Researcher: The target is a nuclear transport factor 2 family protein from Betaproteobacteria: MNSLLWRTWLFVAMGMCAVQSLSAAACEPVQADEVLQAERRRLQSQMQNDLEQMSQLLDDQLVYVRNSAVVDSKRSYIDSMRKGDTVYEWIEHENETVRIDGCVAMLTGLGKYDVRIGQKPLKLVLRYLSVWQKSEGQLRLVSWHATRVP

The starting minibinder is: NEPHYKLTPAQQAKVNAKGMTPAQRKKYAERWGEEQRAKGSKLDSPEDQEVIAVMREFIPNDIVDRALQ

A model of the two together, with the target as the first chain:
Amino acid sequence: MNSLLWRTWLFVAMGMCAVQSLSAAACEPVQADEVLQAERRRLQSQMQNDLEQMSQLLDDQLVYVRNSAVVDSKRSYIDSMRKGDTVYEWIEHENETVRIDGCVAMLTGLGKYDVRIGQKPLKLVLRYLSVWQKSEGQLRLVSWHATRVP
Amino acid sequence: NEPHYKLTPAQQAKVNAKGMTPAQRKKYAERWGEEQRAKGSKLDSPEDQEVIAVMREFIPNDIVDRALQ
Repeated sequence: MNSLLWRTWLFVAMGMCAVQSLSAAACEPVQADEVLQAERRRLQSQMQNDLEQMSQLLDDQLVYVRNSAVVDSKRSYIDSMRKGDTVYEWIEHENETVRIDGCVAMLTGLGKYDVRIGQKPLKLVLRYLSVWQKSEGQLRLVSWHATRVP
Repeated sequence: NEPHYKLTPAQQAKVNAKGMTPAQRKKYAERWGEEQRAKGSKLDSPEDQEVIAVMREFIPNDIVDRALQ
């Protein structure tokens, strides 16, 4: 009687573990604070030209749409940083809206950008959407889209 | 179904300051002060005072005081 009940509980526990393992492999829930921190680390990487930190924050299948309508992959975005195509002297995001849907987070808002392209300084206000996904304990940017506010 | 919110100005200041170096935090306070002066703010609203309180958590008081002159 006792050995049969113990073996029955063991099978239920193992079955529940297997189901939980399959669920955990798909994606991980996102907290608002962690995605806001990840976005700030990404902005810091841009301003400091930190290629290694930026590479850790970008998804391998990134689609990055610049305000010029140029579309970058992760590789071409990192190459652009390495070449110094744009120097980001200041980035400040404002009026962020945070929406969480499971393992996906969407940030919107306005960004104030002081940049240099070549020798030319520019001040830009960008309306942006950034999309983040958490998997394997890491938040990564999967999409970015910005439009210049005239 | 899913959480959705806007940050208050004080919440925004905190999120921004946490992601900054000390030099960047000084520049942030200076830019914020310039924006308030440009709108003619007297800094006496509860919202402005909450932002100032957040800035004092991360930024030396003398730097904040100069930024707000």

All structures and binding effects discussed here are computed, not measured.

The first candidate changes Y to F at position 5, Q to K at 24 and E to A at 35. How does it fare?

Modeller: Y5 lies against the target's A32 and V98, Q24 hydrogen-bonds to its Q44, and E35 forms a salt bridge with its K112. The candidate ranks far lower than the start. No reliable pose emerges, though losing those polar links may contribute.

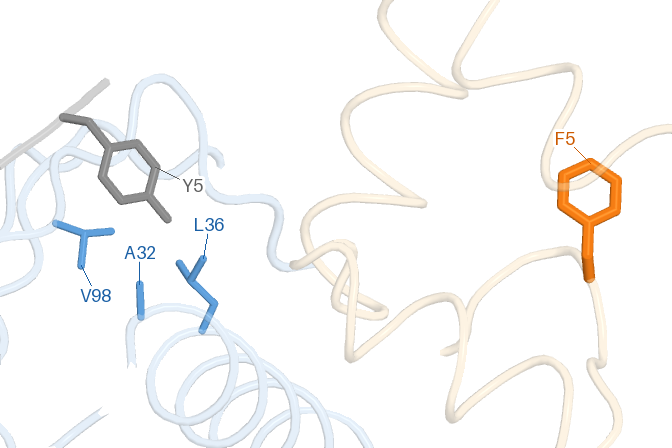
Y to F at 5, overlaid on the earlier pose near A32, L36 and V98, with the old side chain gray, the new orange and target residues blue. Only one of the repeated predictions is pictured each time, with dashes for its possible hydrogen bonds; a bond that most other predictions lack is treated as absent in the text.

Researcher: What about P to Y at 3, L to E at 7 and N to Q at 16?

Modeller: P3 pairs backbones with the target's I100, L7 grazes its V98, and N16 hydrogen-bonds to its R40 and H93 backbone. Predicted affinity decreases. E7 gains hydrogen bonds to the target's N95, but Y3 loses the backbone pairing and the longer Q16 loses both bonds, probably a poor trade.

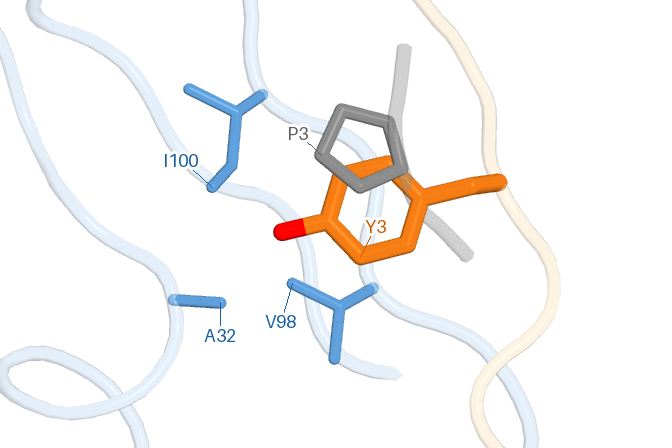
P to Y at 3 near A32, V98 and I100, with the old binder overlaid on the new pose.

Researcher: And Y to R at 5, with V to A at 15?

Modeller: Y5 pairs backbones with the target's V98, and V15 rests against its L36 and R40. The predicted gain is large, making this the incumbent. R5 keeps the pairing and adds a salt bridge to the target's D33, while the binder's Q12 gains hydrogen bonds to its E96. These plausibly outweigh A15's reduced packing.

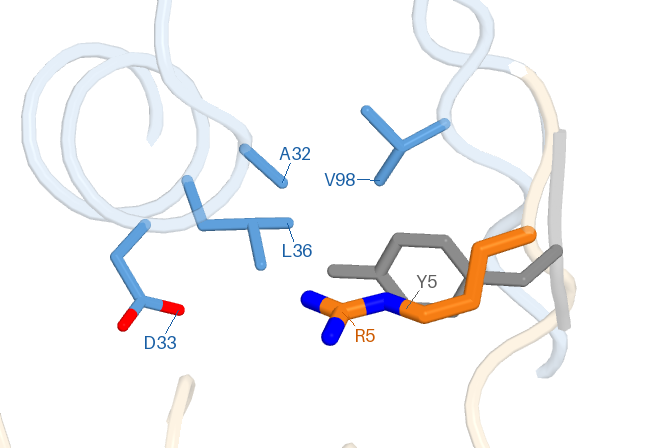
Y to R at 5, with A32, D33, L36 and V98.

Researcher: Next, K to L at 6, Q to H at 12 and K to F at 18?

Modeller: Both lysines only brush the target, whereas Q12 hydrogen-bonds to its backbone at H93, N95 and E96. This is predicted to bind far worse. L6 and F18 add packing, but H12 keeps only the N95 link among those backbone bonds, perhaps because a ring cannot mimic the flexible amide.

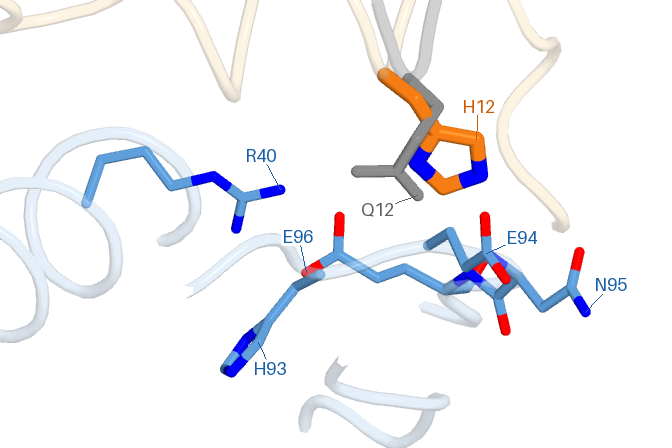
Q to H at 12, with R40 and H93 through E96.

Researcher: Q to R at 12, with Y to L at 28?

Modeller: Q12 holds that same stretch, and Y28, in the second helix, leans on the target's W90 and E92. The candidate underperforms heavily in silico. R12 makes no hydrogen bonds despite its acidic neighbours, and L28 retains only W90. The binder's N16 and R31 also lose their links to the target's H93 and E92, suggesting wider loosening.

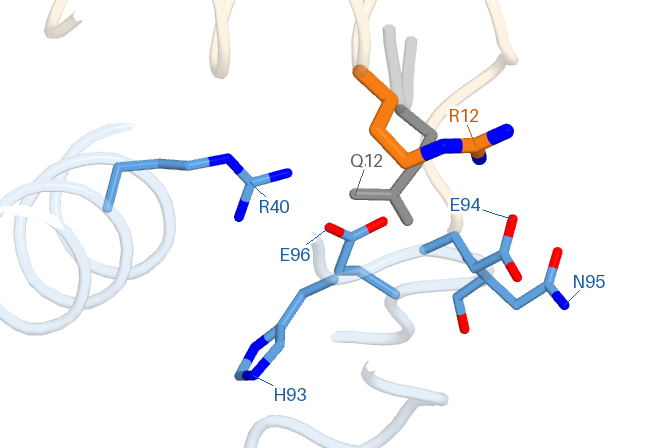
Q to R at 12, with R40 and H93 through E96.

Researcher: K to G at 6, K to R at 27 and Y to I at 28?

Modeller: K6 skims the target's E96 and T97, while K27 and Y28 press against its W90. A large predicted loss follows. With no dependable pose, disturbed packing around that tryptophan is only a guess.

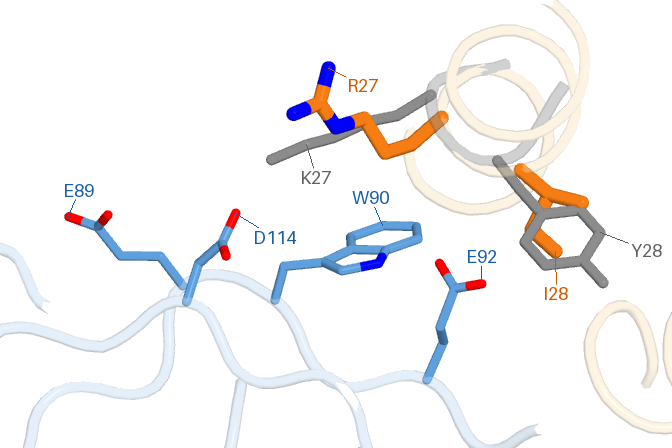
K to R at 27 and Y to I at 28, overlaid on the earlier pose near E89, W90, E92 and D114.

Researcher: R to N at 5, with A to D at 15?

Modeller: R5 binds the target's D33 and V98 backbone, and A15 hardly reaches its R40. This ranks far below the incumbent. D15 gains a salt bridge to R40, but N5 loses both links and nearby binder residues lose contacts, so the N-terminal loop seems to slip.

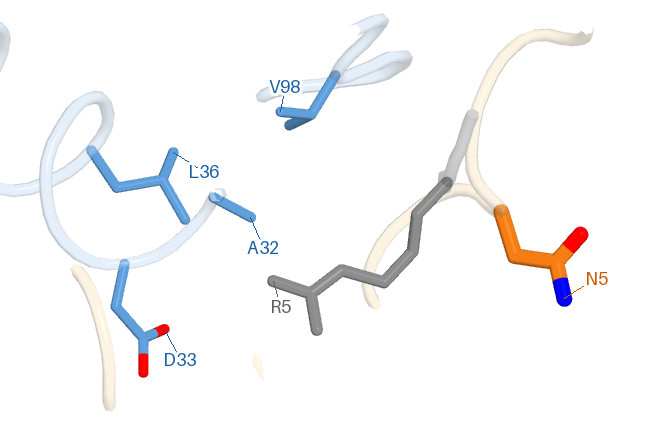
R to N at 5, with A32, D33, L36 and V98.

Researcher: R to L at 5, A to V at 15 and K to E at 26?

Modeller: R5 and A15 sit as just described, and K26 has no lasting target contact. Predicted affinity increases, and this becomes the incumbent. L5 keeps the backbone pairing without the salt bridge, V15 regains the target's L36 and R40, and L7 settles against its E96. E26 stays off the interface. Better packing is the likely reason, though no replacement is isolated.

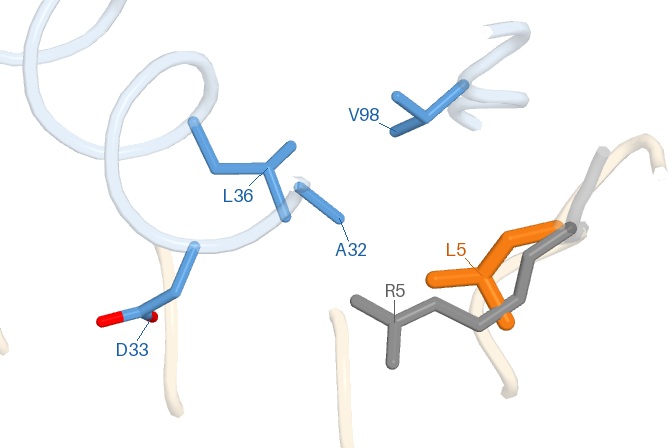
R to L at 5, with A32, D33, L36 and V98.

Researcher: E to Q at 2, with Q to K at 12?

Modeller: E2 makes no persistent contact, while Q12 hydrogen-bonds to the target's N95 and E96. The ranking drops sharply. The pose is uncertain, but lysine can only donate hydrogen bonds, whereas glutamine also accepts them, which may matter here.

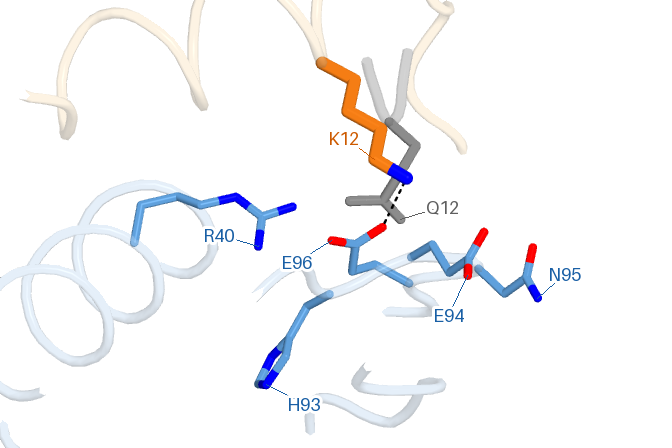
Q to K at 12, with R40 and H93 through E96.

Researcher: G to E at 19, with M to R at 20?

Modeller: G19 lightly touches the target's R40 and Q44, and M20 lies on its W90. Predicted binding is much worse. Yet E19 gains a hydrogen bond to the target's Q37 and a salt bridge to its R41, and R20 still meets W90. Apart from L7 leaving the target's E96, the contacts offer little explanation.

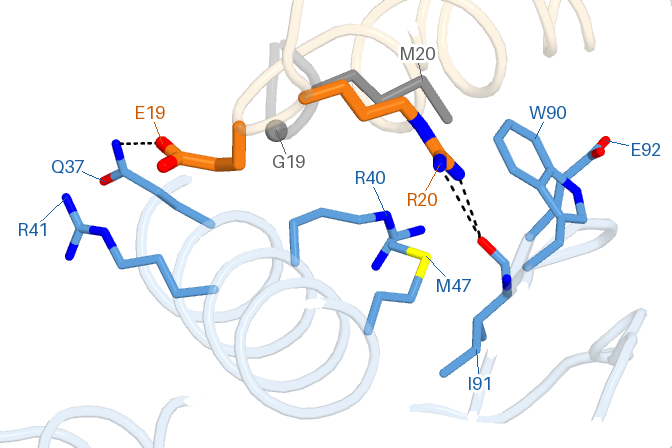
G to E at 19 and M to R at 20, with Q37, R40, R41, M47 and W90 through E92.

Researcher: E to D at 2, with E to A at 35?

Modeller: E2 is free, while E35 pairs with the target's K112 but sits near its like-charged E94. The result is a large predicted loss. Neither new residue engages the target, and L7 lets go of its E96. The salt bridge is probably worth more than the repulsion costs.

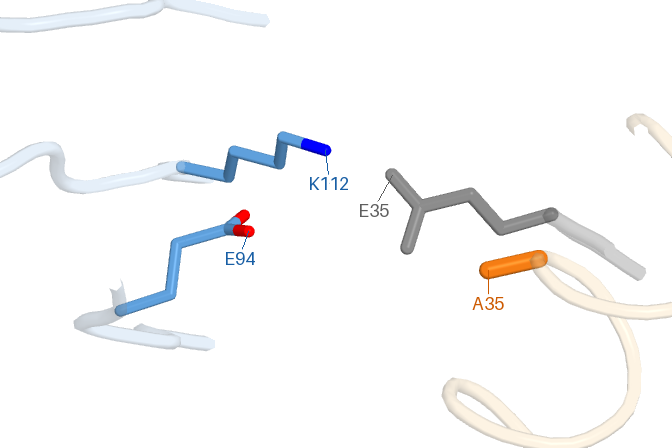
E to A at 35, with E94 and K112.

Researcher: L to H at 7, M to F at 20 and Y to H at 28?

Modeller: L7 contacts the target's L36 and pairs backbones with its E96, while M20 and Y28 flank its W90. This falls far behind the incumbent in silico. Both patches change and no trustworthy pose results, leaving the cause open.

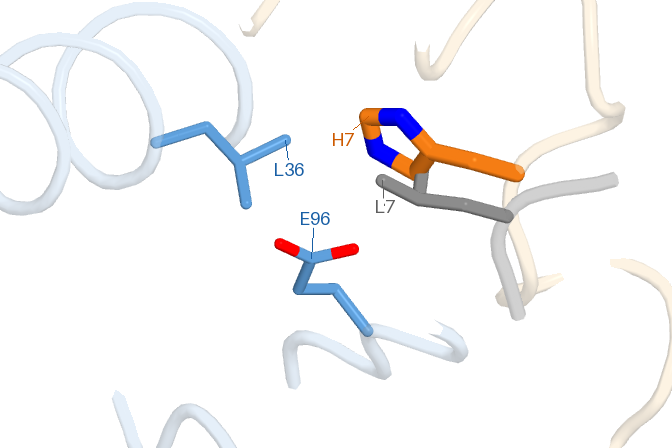
L to H at 7, with L36 and E96.

Researcher: E to Y at 2, L to F at 7 and N to F at 16?

Modeller: E2 is unengaged, L7 fits against the target's L36 and E96, and N16 links its R40 and H93. Predicted affinity falls steeply. The placement is unreliable, but phenylalanine cannot supply N16's hydrogen bonds, and the rings may crowd the interface.

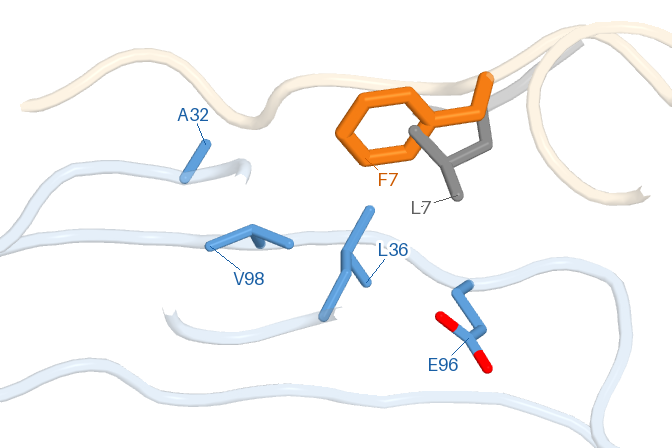
L to F at 7, with A32, L36, E96 and V98.

Researcher: E to D at 2, L to K at 5 and V to T at 15?

Modeller: E2 is free, L5 pairs with the target's V98, and V15 covers its L36 and R40. The ranking is essentially unchanged, so the incumbent stays. K5 keeps the backbone bond, and T15, shaped like valine, keeps the packing. D2 looks tolerable, pointing to A35 in the earlier loss.

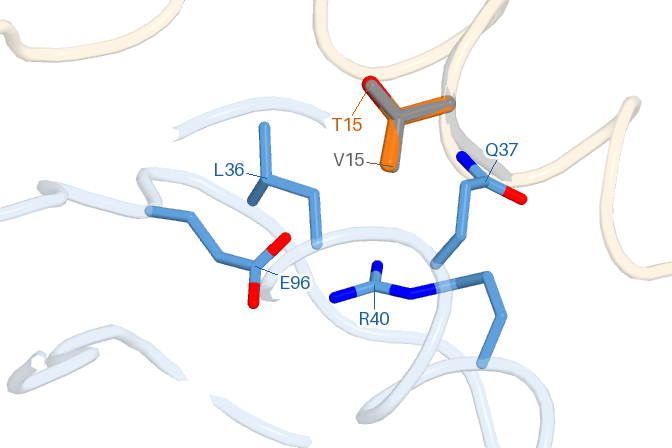
V to T at 15, with L36, Q37, R40 and E96.

Researcher: Q to Y at 12, with V to T at 15?

Modeller: Q12 grips the target's N95 and E96 backbone, and V15 meets its L36 and R40. This is predicted to bind worse. T15 again preserves the packing, so the likelier cause is Y12, which hydrogen-bonds to N95 but gives up the backbone bonds.

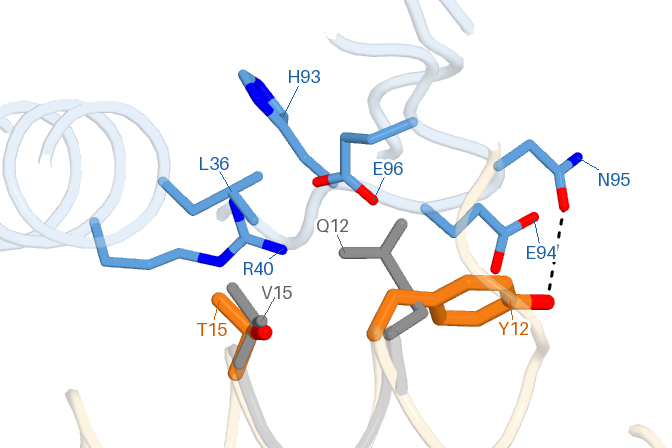
Q to Y at 12 and V to T at 15, with L36, R40 and H93 through E96.

Researcher: Q to Y at 12, N to Q at 16 and G to F at 19?

Modeller: Q12 and N16 hydrogen-bond along the target's H93 to E96 stretch, and G19 grazes its R40 and Q44. The candidate ranks much lower. Y12 and Q16 make no hydrogen bonds, and V15 leaves the target's L36. F19's new packing on the target's Q37, R40 and R41 apparently cannot compensate.

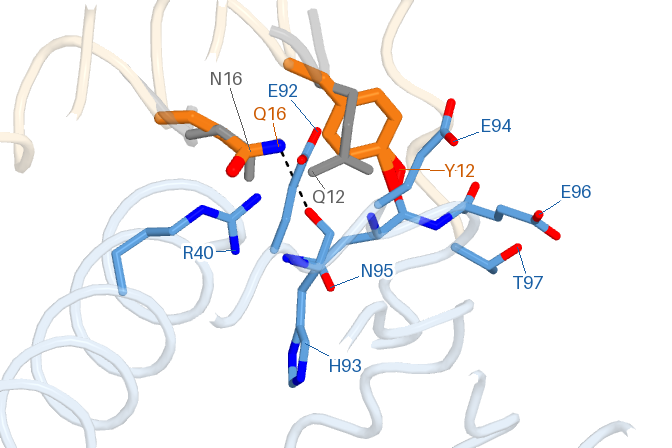
Q to Y at 12 and N to Q at 16, with R40 and E92 through T97.

Researcher: Which design is best overall, and what does this target want?

Modeller: The incumbent, which differs from the start by Y to L at 5 and K to E at 26, ranks far higher, with a confidently predicted interface: NEPHLKLTPAQQAKVNAKGMTPAQREKYAERWGEEQRAKGSKLDSPEDQEVIAVMREFIPNDIVDRALQ

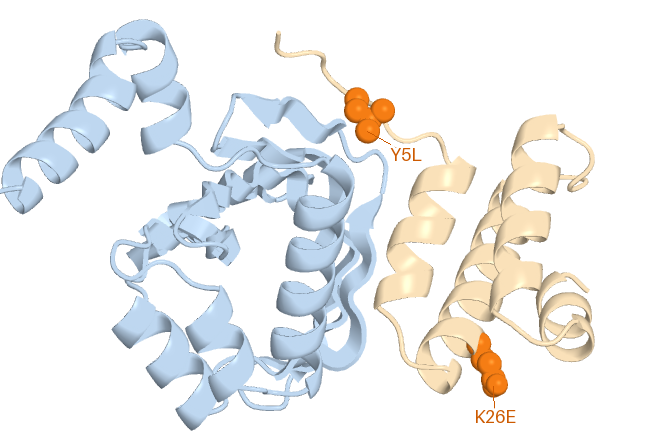
The final complex, target pale blue and binder pale orange, with side chains that differ from the start as orange spheres.

Modeller: The predictions favor backbone pairing from binder positions 5 and 7 to the target's V98 and E96, with leucine at both, though 5 also accommodates arginine or lysine. They favor the amides Q12 and N16 against the target's H93 to E96 stretch and R40, and valine or threonine at 15 against its L36 and R40.

Further along, they favor keeping M20, Q24, K27, Y28 and R31 around the target's W90, with salt bridges from R31 to its E92 and D114 and from E35 to its K112, although none of these is tested alone. They argue against rings or positive charges at 12, larger residues at 16 or 19, and trading established hydrogen bonds for extra bulk.